Client: The target is an ArnR1-like winged helix-turn-helix domain-containing protein from a Candidatus Bathyarchaeota archaeon: MKRRRVDLNFAKIVLAELERYGPLGRTQLEKRALIKDGSRATRARFDGILQFLKEHGYVEKASAERRAPYRITGKGRRFLEAL

The starting binder is: MAELSPEEEELIREFREAARRGDIESMLEVIAEYAAMGVEDEEVPREFMRRLDEIMEEVEKEGPSPELMRAYEKLKERAERAR

Predicted complex (target, then binder):
């Protein structure tokens, strides 16, 4: 099964929200990102983007708590700047 | 003479394949992913970009569009801004 391409525009939006507003909980991050991306964004696309960002180390939980907010990492900042 | 890691060699292969099919999004992802790695050795980033330039020269000789060349130059500029 071929992997789908990462939606780089949406990834950029998500990373930019975290860079600008600091750590955000999943629900707040999703809401902000969906509004900025307009009608093309869906919850399923957000879940996929968040997984991609976490797997590559571009975002991380701000603490060890189960519901800790997400924050952008130094690696994520470098990725965002190249976009 | 800088040698690329296996990881960087894989990025080069992905870039070549994307360039041959005109897949600008995948090309951008490769460049952004490399920039995110934050390689410390000055010679390795220069060698990585030289390898990308060689690929683009091959694509040019096979008849690339002016739009592709302009897009590549912008991507290269973005990657050079990443620190």
């Amino acid at each position: 099964m071929k992997r789908r391409r990462v939606d780089l525009n949406f990834a950029k939006i998500v990373l930019a929200e975290l860079e600008r507003y600091g750590p955000l909980g999943r629900t707040q991050l999703e809401k902000r990102a969906l509004i900025k991306d307009g009608s093309r964004a869906t919850r399923a696309r957000f879940d996929g983007i968040l997984q991609f960002l976490k797997e590559h180390g571009y975002v991380e939980k701000a603490s060890a708590e189960r519901r800790a907010p997400y924050r952008i990492t130094g690696k994520g900042r470098r990725f965002l700047e190249a976009l | 003479m800088a040698e690329l890691s296996p990881e960087e060699e894989e990025l080069i292969r992905e870039f070549r394949e994307a360039a041959r099919r005109g897949d600008i999004e995948s090309m951008l992802e490769v460049i952004a992913e490399y920039a995110a790695m934050g390689v410390e050795d000055e010679e390795v980033p220069r060698e990585f970009m030289r390898r990308l330039d060689e690929i683009m020269e091959e694509v040019e000789k096979e008849g690339p569009s002016p739009e592709l060349m302009r897009a590549y130059e912008k991507l290269k500029e973005r990657a050079e801004r990443a620190r």

Consultant: Every structure and effect here comes from a computed prediction, not a measurement.

Client: With S26D+L28N in the first round, is the binder predicted to become less sticky toward the target?

Consultant: Yes, far less. In the binder's helix 2, S26 grazes target R5, while L28 rests on target L8 and L83. The variant has no reliable placement. Asparagine may be too short and polar for those leucines, but either mutation could be responsible.

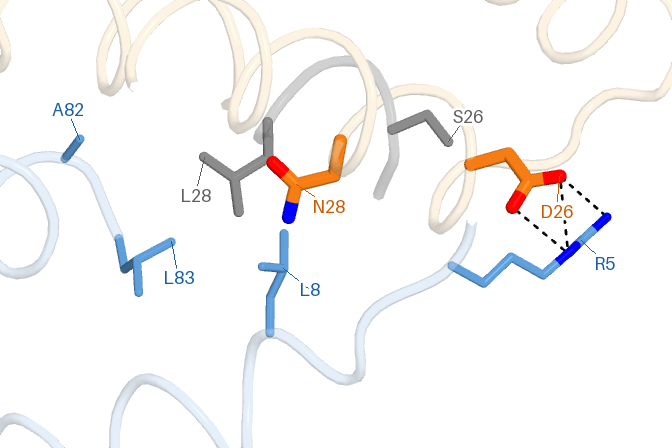
S26D+L28N near target R5, L8 and L83, with old side chains gray, new ones orange and target residues blue. In every panel, a dashed line is a polar contact in that particular model; the text follows the consensus of the predictions, so the two can differ.

Client: What would you anticipate for binding with E25N+L28Q?

Consultant: A predicted improvement, so this becomes the parent. Binder E25 only brushes target L8, whereas N25 packs against it and hydrogen-bonds to the backbone of target V6. Q28 keeps the contacts with target L8 and L83, so a longer polar side chain fits there. The new hydrogen bond is a plausible cause, though neither mutation is isolated.

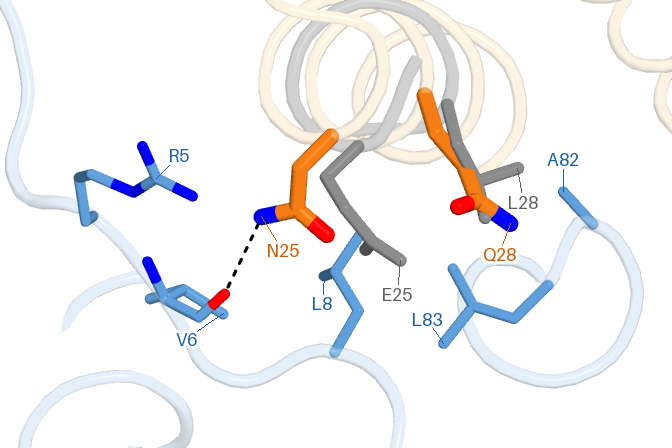
E25N+L28Q with target R5, V6, L8 and L83.

Client: Is A32W predicted to bind more tightly than the parent?

Consultant: No, far less tightly. Binder A32, on helix 2, nestles against target F79 and L83. With tryptophan, no convincing complex forms, which suggests the space suits a methyl group and cannot hold a large ring.

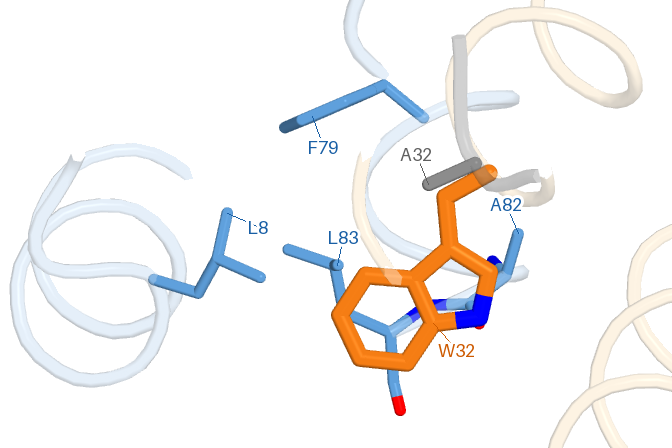
A32W laid onto the parent's pose, near target F79 and L83.

Client: Does D23F+E33Y+A36L raise, lower or preserve predicted binding?

Consultant: It lowers it sharply, leaving no dependable pose. In the parent, loop residue D23 skims target R5, and E33 forms a salt bridge with target R3. Binder A36 lies against target Y58, K75 and F79, with a backbone hydrogen bond to target R78. Leucine may crowd that snug site, but the mutations cannot be separated.

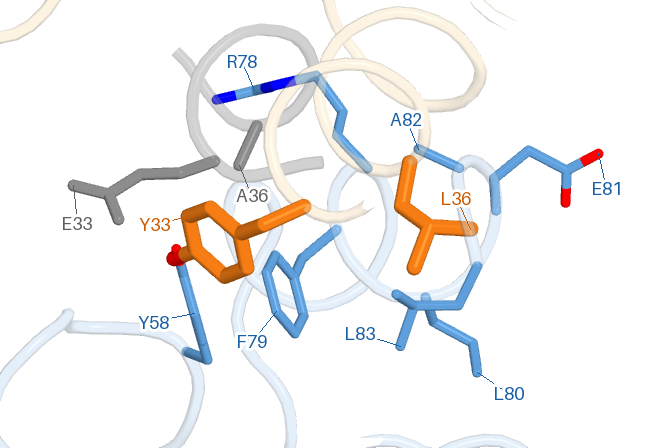
E33Y+A36L laid onto the parent's pose, near target Y58, R78 and F79.

Client: Which way does predicted affinity move with D23Q?

Consultant: It stays about level, and the parent is kept. The binder's light touch on target R5 disappears, as do N25's contacts with target V6 and L8. Apparently the charge at 23 is dispensable, and the N25 hydrogen bond may matter less than it first seems.

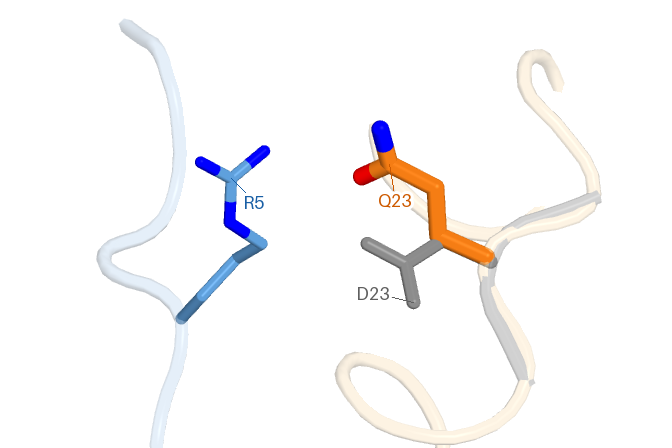
D23Q beside target R5.

Client: Does E17Q+E33K+R78E make the binder less sticky in the prediction?

Consultant: Yes, much less, and its position becomes uncertain. Binder E17, in helix 1, has no lasting target contact, E33 pairs with target R3, and the binder's R78, in helix 4, brushes target A82 and L83. All the mutations alter charge, and this round cannot tell which does the harm.

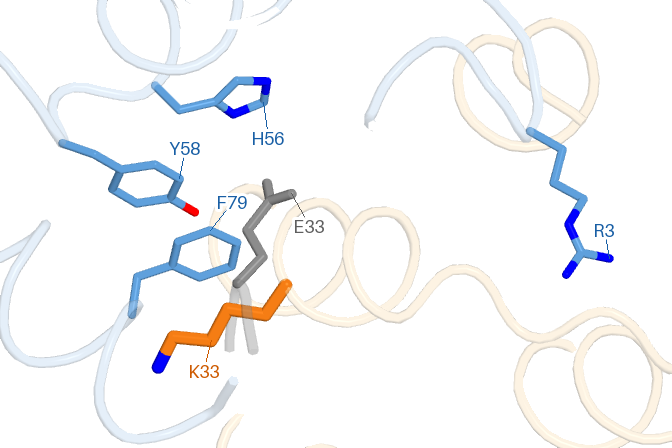
E33K with target R3, H56, Y58 and F79.

Client: What would you expect from E33K alone?

Consultant: Better predicted binding, making it the new parent. Binder residue 33 gives up the salt bridge with target R3 and lies against target F52 and H56, while A36 loses touch with target K75. Lysine's long hydrocarbon stem probably suits those rings. The previous round's collapse therefore seems to involve E17Q or R78E.

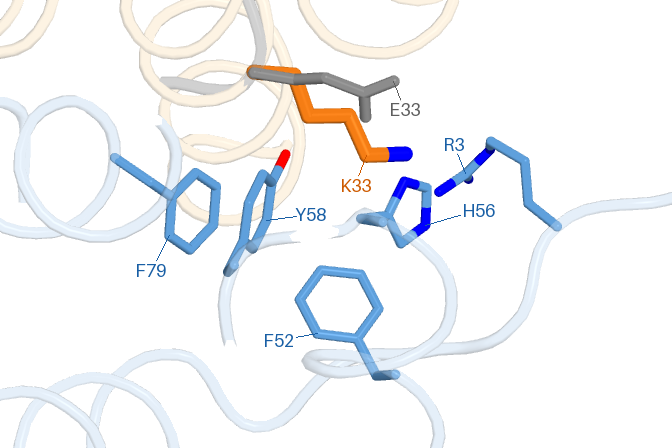
E33K with target R3, F52 and H56.

Client: Is E29L+A35V+L75A modelled as binding more tightly than the parent?

Consultant: No, about as tightly, so it is not carried forward. On binder helix 2, E29 touches target V6 and L8, and L29 extends this to F52 and F79. V35 packs on target R78 and A82, which alanine only grazes. Binder position 75, in helix 4, has no steady contact either way. However, binder A32 loses target L83, K33 loses target F52, and the binder's A82 loses the target's A82. Gains and losses may cancel.

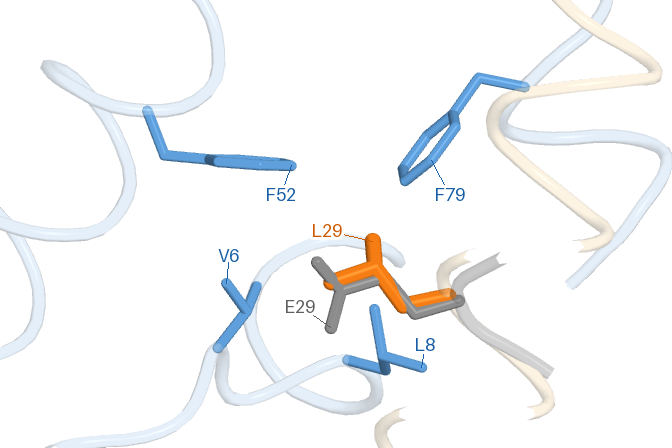
E29L with target V6, L8, F52 and F79.

Client: Does R21E+A35V raise, lower or preserve computed binding?

Consultant: It lowers it. Binder position 21, in helix 1, makes no stable contact before or after. V35 presses on target A82, and binder E29 gains target F52. But binder Q28 and A32 both lose target L83, and binder A82 loses target E81. A32 loses L83 in both valine variants, so the branched side chain may nudge the helix away.

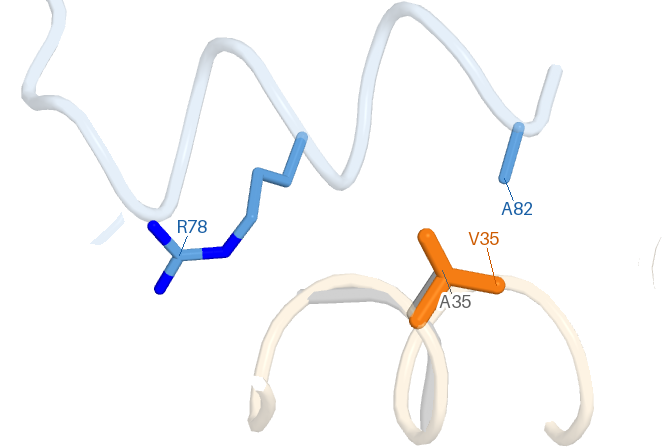
A35V with target R78 and A82.

Client: In which direction does expected affinity go with K33P+A36E+R81K?

Consultant: Steeply downward, with no trustworthy pose. In the parent, K33 meets target F52 and H56, A36 sits against target Y58 and F79, and R81 in helix 4 just reaches target E81. Proline could distort helix 2, and glutamate would push bulk and charge against aromatic rings. Neither explanation is tested separately.

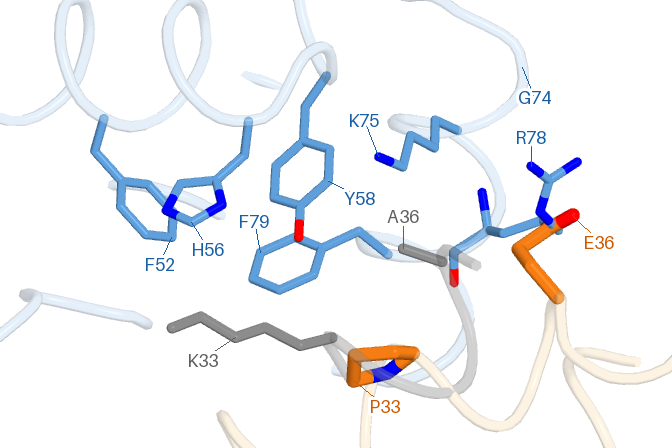
K33P+A36E laid onto the parent's pose, near target F52, H56, Y58 and F79.

Client: Is the binder predicted to be less sticky with R21E+E62A?

Consultant: No, about equally sticky, and the parent stands. Neither binder position 21 nor position 62, in helix 3, holds a target contact before or after. That makes A35V the likelier culprit in the R21E+A35V decline.

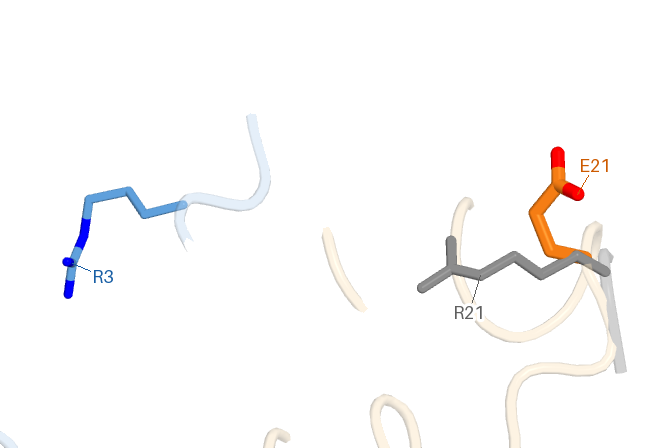
R21E with target R3.

Client: What do you anticipate for binding with E29L+K61R+K74E?

Consultant: A predicted improvement, and all of these mutations pass into the parent. Binder L29 again adds target F52 and F79 to its contacts with V6 and L8, while K33 stops packing on F52. Binder positions 61 and 74, in helices 3 and 4, stay out of contact. Replacing a charge with leucine on this oily patch probably helps, though the other mutations could act indirectly. The earlier benefit of L29 may be masked by A35V or L75A.

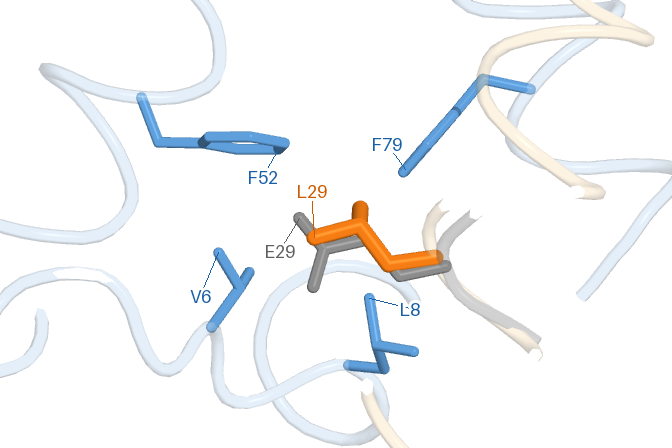
E29L among target V6, L8, F52 and F79.

Client: Would K33L+A35L+A36Y bind more tightly than the parent, by prediction?

Consultant: No, far less tightly, with no settled complex. Binder K33 now only skims target F52, H56, Y58 and F79, and A35 grazes target R78 and A82. Binder A36 still fits closely against target Y58 and F79. Enlarging both alanines plausibly holds helix 2 off the target, although K33L may contribute.

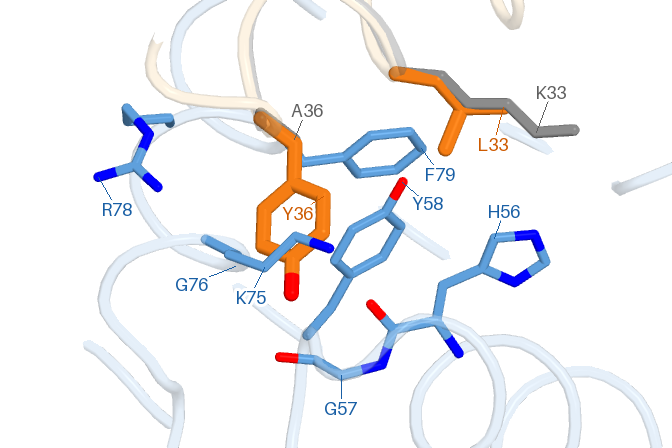
K33L+A36Y laid onto the parent's pose, near target H56, Y58, R78 and F79.

Client: Does S26G+M49F raise, lower or preserve modelled binding?

Consultant: It roughly preserves it, so the parent is unchanged. Neither binder position 26 nor position 49, in helix 3, has a persistent target contact in either form. Binder D23 loses the salt bridge it makes with target R5 in this parent, again suggesting that pairing is optional.

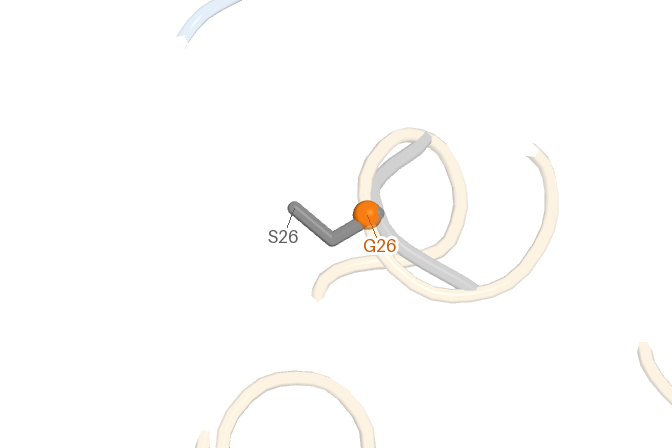
S26G, with no target residue close enough to draw.

Client: Where does predicted affinity move with R21E alone?

Consultant: Essentially nowhere, and the mutation is not kept. Binder R21 has no steady partner, while E21 forms a salt bridge with target R3. Binder D23 also pairs with that arginine, and S26 hydrogen-bonds to it and packs against it. These contacts bring no clear gain, perhaps because the target's N-terminal end is mobile and exposed to water.

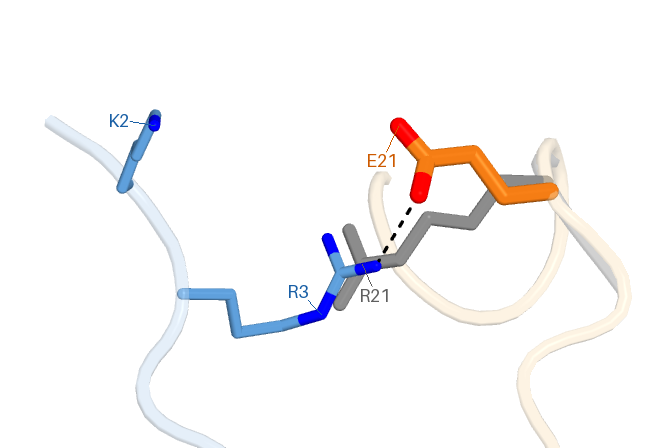
R21E with target K2 and R3.

Client: With L29N+R78S, is the binder expected to become less sticky?

Consultant: Yes, drastically, and it has no credible placement. Binder L29 covers target V6, L8, F52 and F79, and binder R78 hydrogen-bonds to the backbone of target L83. Asparagine probably covers that patch less well than either leucine or the longer glutamate, and serine is likely too short for the hydrogen bond. Either loss could explain the result.

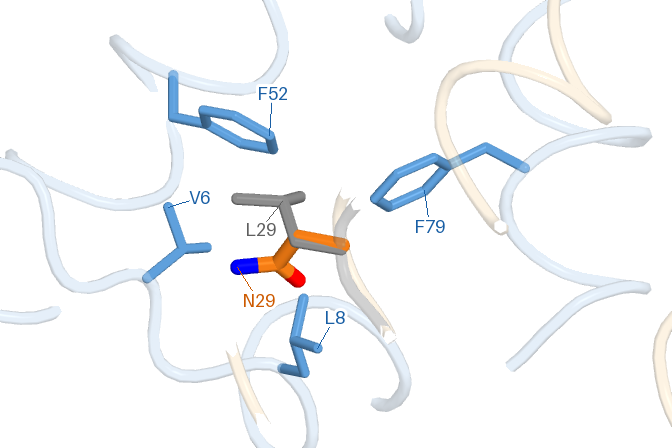
L29N laid onto the parent's pose, near target V6, L8, F52 and F79.

Client: Which design comes out best overall?

Consultant: The one carrying E25N+L28Q+E29L+E33K+K61R+K74E. Its interface is confidently modelled, and its predicted binding is far better than the starting binder's: MAELSPEEEELIREFREAARRGDINSMQLVIAKYAAMGVEDEEVPREFMRRLDEIMEEVEREGPSPELMRAYEELKERAERAR

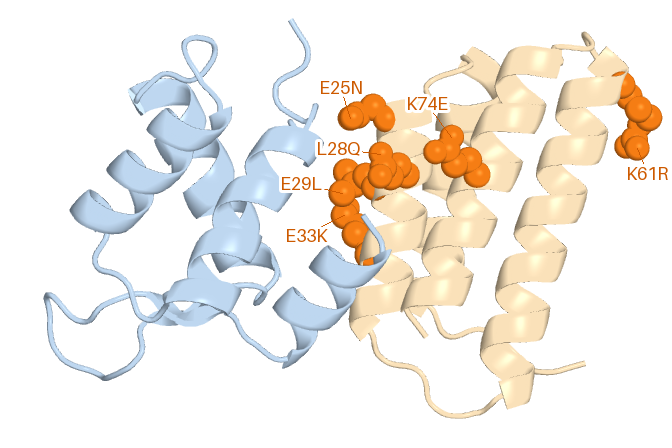
The whole final complex, with the target pale blue, the binder pale orange and side chains that differ from the start as orange spheres.

Client: What does this target want from a binder?

Consultant: The predictions favor a helix lying closely along the target's hydrophobic surface of V6, L8, F52, Y58, F79 and L83. On the binder, they favor leucine at 29 to cover the oily patch, and alanine at 32 and 36, where the helix comes close and the backbone at 36 hydrogen-bonds to target R78. Asparagine at 25 reaches the backbone of target V6, glutamine at 28 lies on the target's leucines, and lysine beats glutamate at 33. From helix 4, binder R78 reaches the backbone of target L83, and binder A82 rests on target E81 and A82.

They disfavor bulk at binder position 32. Larger residues at 35 or 36, asparagine at 28 or 29, and replacing binder R78 also look risky, though that evidence comes only from combined mutations. Salt bridges to target R3 and R5 appear to add little compared with a close fit on the hydrophobic surface.